Substitutions in a minibinder against a DUF985 domain-containing protein

The target was a DUF985 domain-containing protein from Actinomycetes, with this sequence: MNSHESDEQDGTATAEALAAHFSLTPLPREGGRFRRLWAGPPRADGRPEGTAIVMLLTASPDDYSALHRLPSDEIWHHYLGDPLHLLLLHPDGTATTPVLGPDVLGAGQHVQLTVPAGTWMGARVAPGGAWTLFGCTMAPGYTDAGYEHGDAEALARAHPRHAATIRELGR

The starting binder was: HFSDEERRLIQLFAEADKKRDGEALDALYEIAEGDPDLMRAFLRAENMEDDELERFAERVERER

Here is the predicted structure of the unmutated complex.
């Protein structure tokens, strides 16, 4: 029996069990599956004081967080599964590629990572991984009105070093 | 860690990156796309710090 095939089948089965457990639904445009588990009371402007979601990404080719930008800080939290590779395109024109995951002391991964407001962000399960379950929290909370979807070609022109990855995280 | 071909690809990546030559970087990606080892090298170069990438390229040039 090939252990790689068994591991892949086990990872896929686990990911689908988690999606069912949390009743995750597809996230339009950005991608992945999510559920909002908490929202704080509304502010005067109608936005929640904060929001928290649980989200799942798998190794399937179409299953990534497409590049997007938000008007409030978003904190990413690693919960279970494989590491998640992020691409961050900062307002000052620089780019970073942090890894969300549990191996803090060995690989320098982040169990909790703040993406500042105005930063383009996208993510994919680390190469060789099967799935990542993570959370995203915001204060003030998320609204669809604040979501800005990335123009992959424009971002690739602005960031030539990362153009290939930007296009792969485009939708 | 890297073969001679892989080190050459990273050197070319560094040169193109320094000039912000998107067409050259795209061409290098296309070369790497057909070879998993070259793709690993390409992605490693993409994620190096600027100083690290420059030092790597200088070392490859000296070793030729």
């Amino acid at each position: 029996m090939n252990s790689h095939e068994s591991d892949e089948q086990d990872g896929t089965a686990t990911a689908e069990a988690l999606a069912a457990h949390f009743s995750l639904t597809p996230l339009p445009r950005e991608g992945g599956r999510f559920r909002r588990l908490w929202a704080g009371p509304p502010r005067a402007d109608g936005r929640p004081e904060g929001t928290a979601i649980v989200m799942l990404l798998t190794a399937s080719p179409d299953d990534y967080s497409a590049l997007h930008r938000l008007p409030s800080d978003e904190i990413w939290h690693h919960y279970l599964g494989d590491p998640l590779h992020l691409l961050l395109l900062h307002p000052d024109g620089t780019a970073t590629t942090p890894v969300l995951g549990p191996d803090v002391l060995g690989a320098g991964q982040h169990v909790q990572l703040t993406v500042p407001a105005g930063t383009w962000m996208g993510a994919r399960v680390a190469p060789g991984g099967a799935w990542t379950l993570f959370g995203c929290t915001m204060a003030p909370g998320y609204t669809d009105a604040g979501y800005e979807h990335g123009d992959a070609e424009a971002l690739a022109r602005a960031h030539p070093r990362h153009a290939a990855t930007i296009r792969e995280l485009g939708r | 860690h890297f073969s001679d071909e892989e080190r050459r690809l990273i050197q070319l990546f560094a040169e193109a990156d320094k000039k912000r030559d998107g067409e050259a970087l795209d061409a290098l990606y296309e070369i790497a796309e057909g070879d998993p080892d070259l793709m690993r090298a390409f992605l490693r170069a993409e994620n190096m710090e600027d100083d690290e990438l420059e030092r790597f390229a200088e070392r490859v040039e000296r070793e030729r």

All structures and changes in binding described here were computed, and none was confirmed by measurement.

Step 1. If the binder carried p.Asn47Ser, it was predicted to bind much more strongly. Asn47, in its third helix, had hydrogen-bonded to and rested against target Thr97, which serine only grazed. Binder Pro36 and Met39 now met the target's Pro127 loop, while binder Arg20 and Leu25 lost their packing against target Pro160. The smaller side chain may have let the helix settle closer. This became the best design so far.

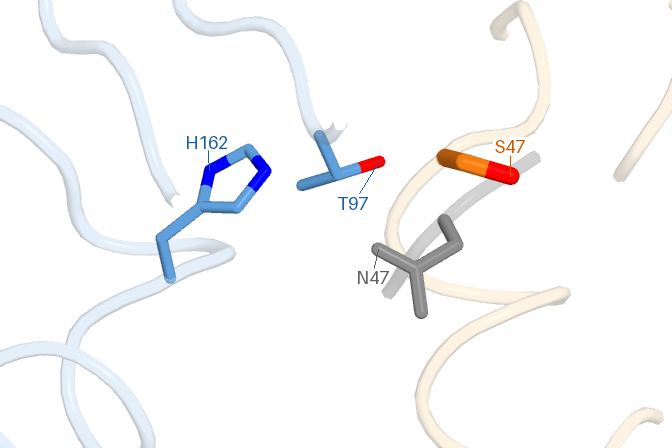
The p.Asn47Ser substitution beside target Thr97 and His162, with the old side chain gray, the new one orange and target residues blue. In every panel, a dashed line is a polar contact in that particular model; the text goes by what most predictions agree on, which may be fewer bonds.

Step 2. Next, p.Pro36Trp versus the best design so far: much weaker, by prediction. Proline, early in the third helix, had nestled against target Pro127 and Gly128. The variant could not be placed reliably, perhaps because the large indole did not fit against that loop. Proline stayed.

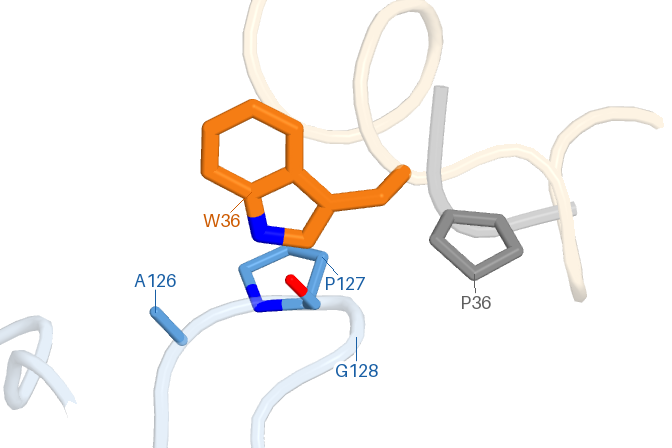
The p.Pro36Trp variant laid onto the earlier pose, near target Ala126, Pro127 and Gly128.

Step 3. With p.Tyr29Leu + p.Glu46Asn, predicted binding weakened sharply. Tyr29, in the second helix, had covered target Ala164, Thr165 and Glu168. Glu46, in the third, had leaned on target His162 and hydrogen-bonded to Thr165. Both replacements had less reach, but no trustworthy pose emerged and neither could be blamed alone. Both were dropped.

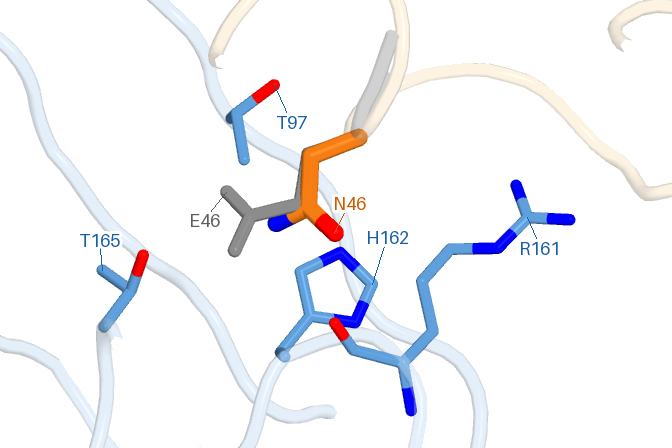
The p.Glu46Asn substitution laid onto the earlier pose, near target Thr97, Arg161, His162 and Thr165.

Step 4. If the binder carried p.Asp50Glu, it was expected to bind less strongly. Asp50, in the fourth helix, had formed a salt bridge with target Arg161, which glutamate scarcely reached. The charge was the same, so the extra methylene probably misplaced the carboxylate. Aspartate stayed.

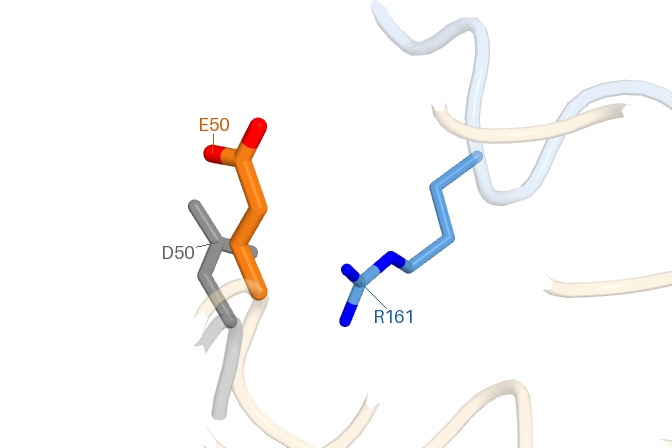
The p.Asp50Glu substitution beside target Arg161.

Step 5. Then p.Ser47Tyr versus the best design so far: much weaker in the model. Serine had sat lightly beside target Thr97, and tyrosine left the binder's placement uncertain. Since serine had also beaten asparagine, space here seemed tight. Serine was kept.

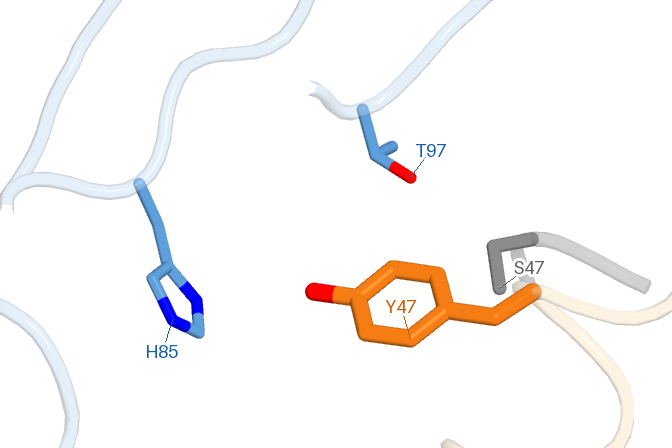
The p.Ser47Tyr substitution near target His85 and Thr97.

Step 6. With p.Glu46Ile, computed binding weakened greatly. No dependable pose was found, but isoleucine's hydrocarbon side chain could not have reproduced glutamate's hydrogen bond to target Thr165. Glutamate stayed.

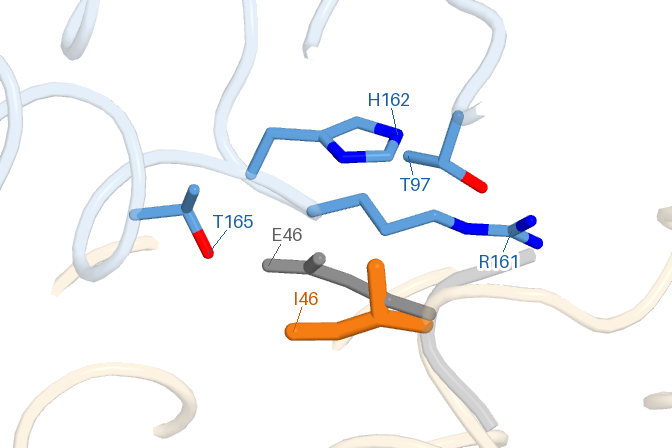
The p.Glu46Ile substitution near target Thr97, Arg161, His162 and Thr165.

Step 7. If the binder carried p.Glu33Lys, it was predicted to bind far more strongly. Glu33, in the second helix, had put a negative charge near target Glu168, and lysine turned that likely repulsion into a salt bridge. This apparently outweighed a new close approach of binder Glu30 to the same acid. Lys33 joined Ser47 in the best design so far.

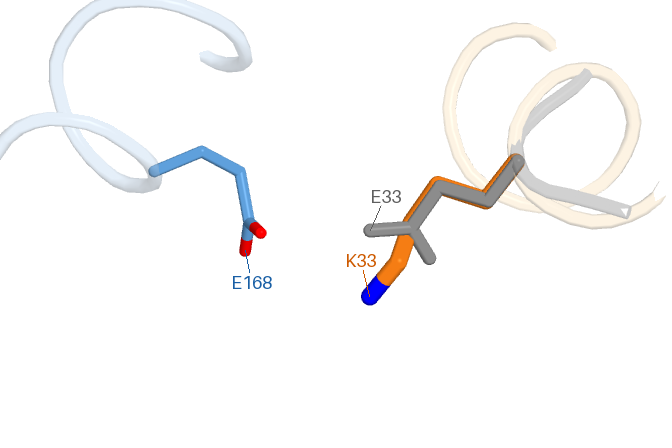
The p.Glu33Lys substitution beside target Glu168.

Step 8. Now on the Lys33 background, p.Glu46Ile versus the best design so far: much weaker, as computed. Isoleucine lay against target Thr97, Arg161 and His162, and binder Leu43 reached target His85. But the hydrogen bond to Thr165 disappeared, as did packing of binder Asp17 against target Arg161 and of binder Tyr29 against Thr165. Nonpolar contact seemed a poor trade for the polar anchor, and glutamate remained.

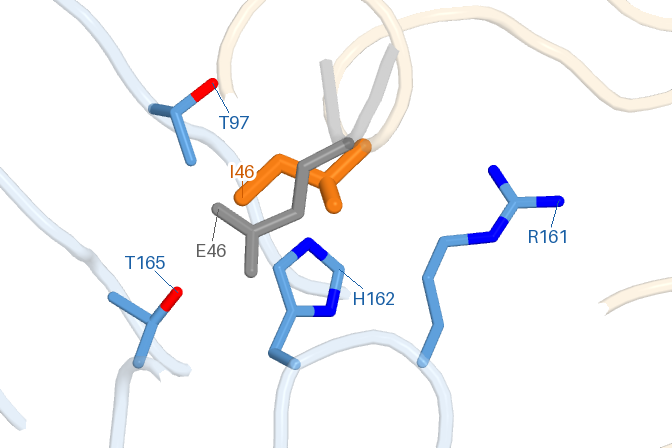
The p.Glu46Ile substitution among target Thr97, Arg161, His162 and Thr165.

Step 9. With p.Leu53Phe, predicted binding weakened considerably. Both side chains, in the fourth helix, only brushed target Arg161, and binder Ser47 actually gained packing against target Thr97. The contacts did not explain the loss. Leucine stayed.

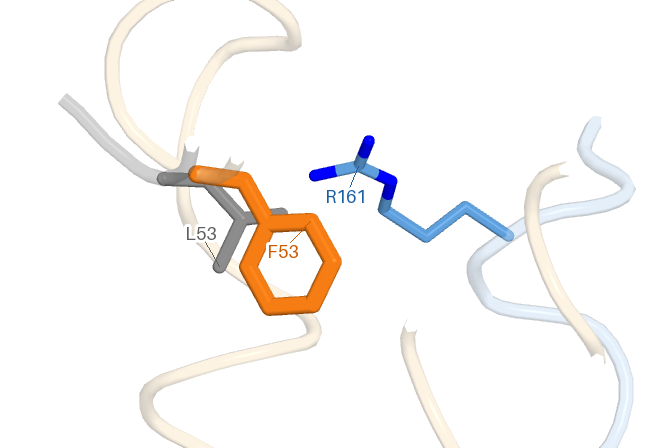
The p.Leu53Phe substitution near target Arg161.

Step 10. If the binder carried p.Phe13Arg, it was expected to bind much less strongly. Phe13, in the first helix, had lain against target Arg161, and aromatic rings make good partners for arginine. The replacement hydrogen-bonded to that residue's backbone but brought like charges together, which probably cost more than the bond returned. Phenylalanine was kept.

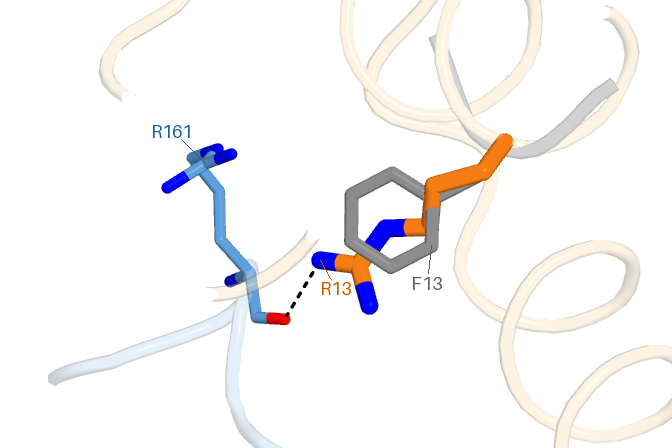
The p.Phe13Arg substitution beside target Arg161.

Step 11. Next, p.Phe42Tyr + p.Glu49Thr versus the best design so far: stronger, by prediction. In the third helix, Phe42 had skimmed target Thr165, and tyrosine extended that faint contact to Arg161 and Ala164. In the following loop, Glu49 had lacked a steady partner, while threonine grazed target Arg161. Such light contacts explained little, and neither substitution could be credited alone. Both were carried forward.

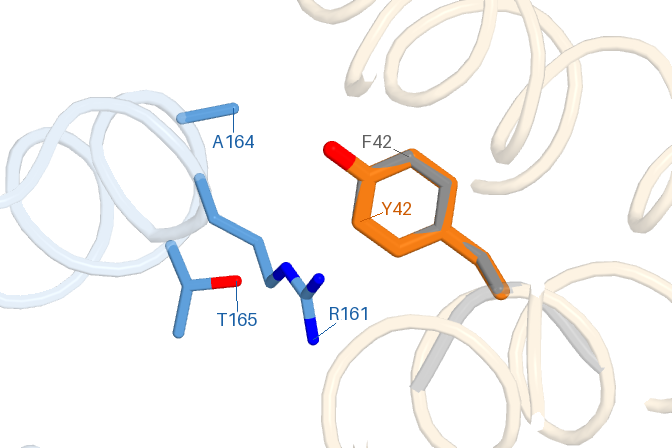
The p.Phe42Tyr substitution near target Arg161, Ala164 and Thr165.

Step 12. With p.Thr49Tyr, modelled binding weakened sharply. Tyrosine, like threonine, made only glancing contact with target Arg161, so the ring added bulk without a new interaction. The contacts left the size of the drop unexplained. Threonine stayed.

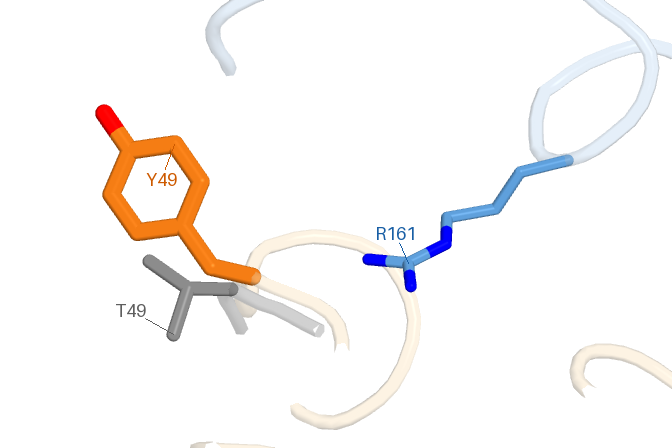
The p.Thr49Tyr substitution near target Arg161.

Step 13. If the binder carried p.Asp26Glu + p.Tyr42Ala, it was predicted to bind far less strongly. Glu26, in the second helix, preserved the salt bridge to target Arg167, while Ala42 only brushed target Ala164. The pose shifted: binder Tyr29 left target Thr165 and Glu168 for Ala163 and Arg167, binder Leu25 met target Pro160, and binder Glu30 drew away from Glu168. Either the longer acid or the missing ring might have unseated the binder. Neither substitution was kept.

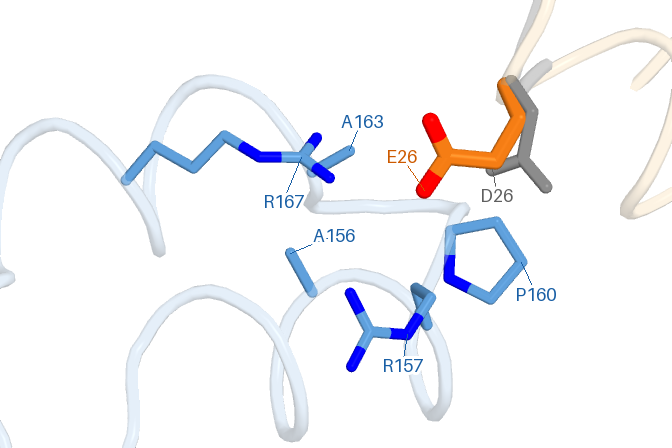
The p.Asp26Glu substitution, with the old binder laid onto the new pose, near target Arg157, Pro160, Ala163 and Arg167.

Step 14. Then p.Leu43His versus the best design so far: weaker in the model. Leu43, in the third helix, had rested against target Pro127. Histidine kept that contact and added target His85, but its polar ring may have suited the proline's nonpolar surface less well. Leucine stayed.

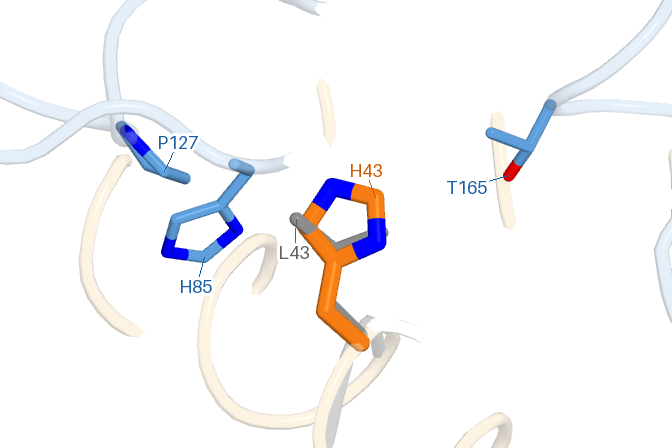
The p.Leu43His substitution near target His85, Pro127 and Thr165.

Step 15. With p.Leu43Ala + p.Asp50Glu, predicted binding weakened greatly. Alanine lost hold of target Pro127, and glutamate again forfeited the salt bridge to target Arg161. Binder Tyr29 traded its packing against target Thr165 and Glu168 for a hydrogen bond to Glu168, from which binder Glu30 withdrew. Binder Arg20 bonded to the backbone of target Ala158, and binder Leu25 met target Pro160. Glu50 had already fared worse on an earlier background, and alanine's share was not isolated. Both were dropped.

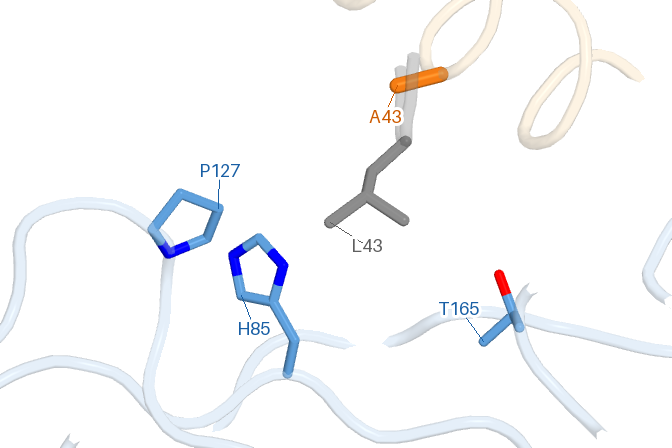
The p.Leu43Ala substitution near target His85, Pro127 and Thr165.

Step 16. If the binder carried p.Leu25Phe, it was expected to bind less strongly. Leu25, in the second helix, had only skimmed target Pro160 and Arg161. Phenylalanine pressed against both, but binder Asp17 lost its packing against Arg161, suggesting that the ring disturbed an existing fit. Leucine stayed.

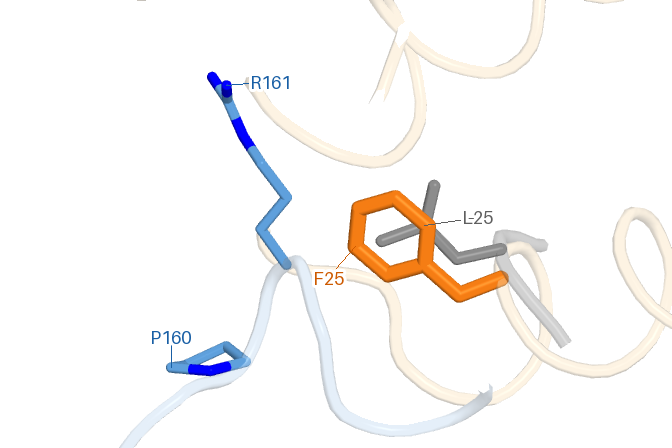
The p.Leu25Phe substitution beside target Pro160 and Arg161.

The best design overall came from step 11 and carried p.Glu33Lys + p.Phe42Tyr + p.Asn47Ser + p.Glu49Thr. It had a confidently modelled interface and was predicted to bind far more strongly than the starting binder.

Its sequence was: HFSDEERRLIQLFAEADKKRDGEALDALYEIAKGDPDLMRAYLRAESMTDDELERFAERVERER

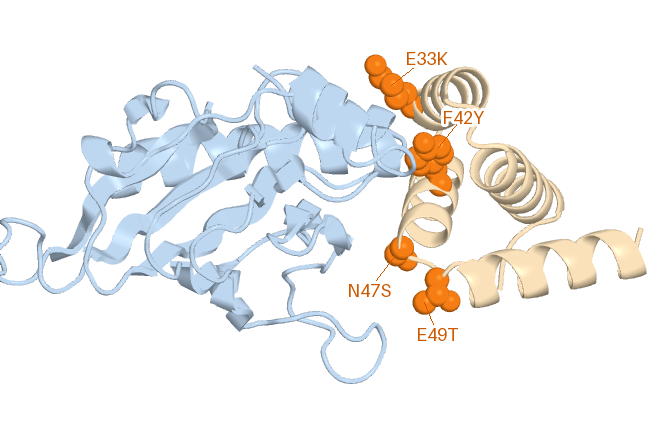
The whole final complex, with the target pale blue, the binder pale orange and the side chains that differ from the start as orange spheres.

The predictions favored a binder that surrounded target Arg161 with the aromatic Phe13, the short acids Asp17 and Asp50, and a backbone hydrogen bond from Met48. Along the adjoining target helix, they favored hydrogen-bonding Glu46 at Thr165, the ring of Tyr29 across Ala164, Thr165 and Glu168, and opposite charges: binder Asp26 for Arg167 and binder Lys33 for Glu168. The target's Pro127 loop suited nonpolar contact from binder Pro36, Met39 and Leu43, with binder Arg40 bonding to its backbone. Small Ser47 fared best beside target Thr97, and binder Tyr42 and Thr49 were supported only as a pair.

The predictions disfavored a positive charge at binder position 13, a negative one at 33, a longer acid at 50, isoleucine at 46, histidine at 43, and bulky rings at 25, 36, 47, 49 or 53. Extra contact was no advantage when it came at the expense of a well-placed polar interaction or an existing fit.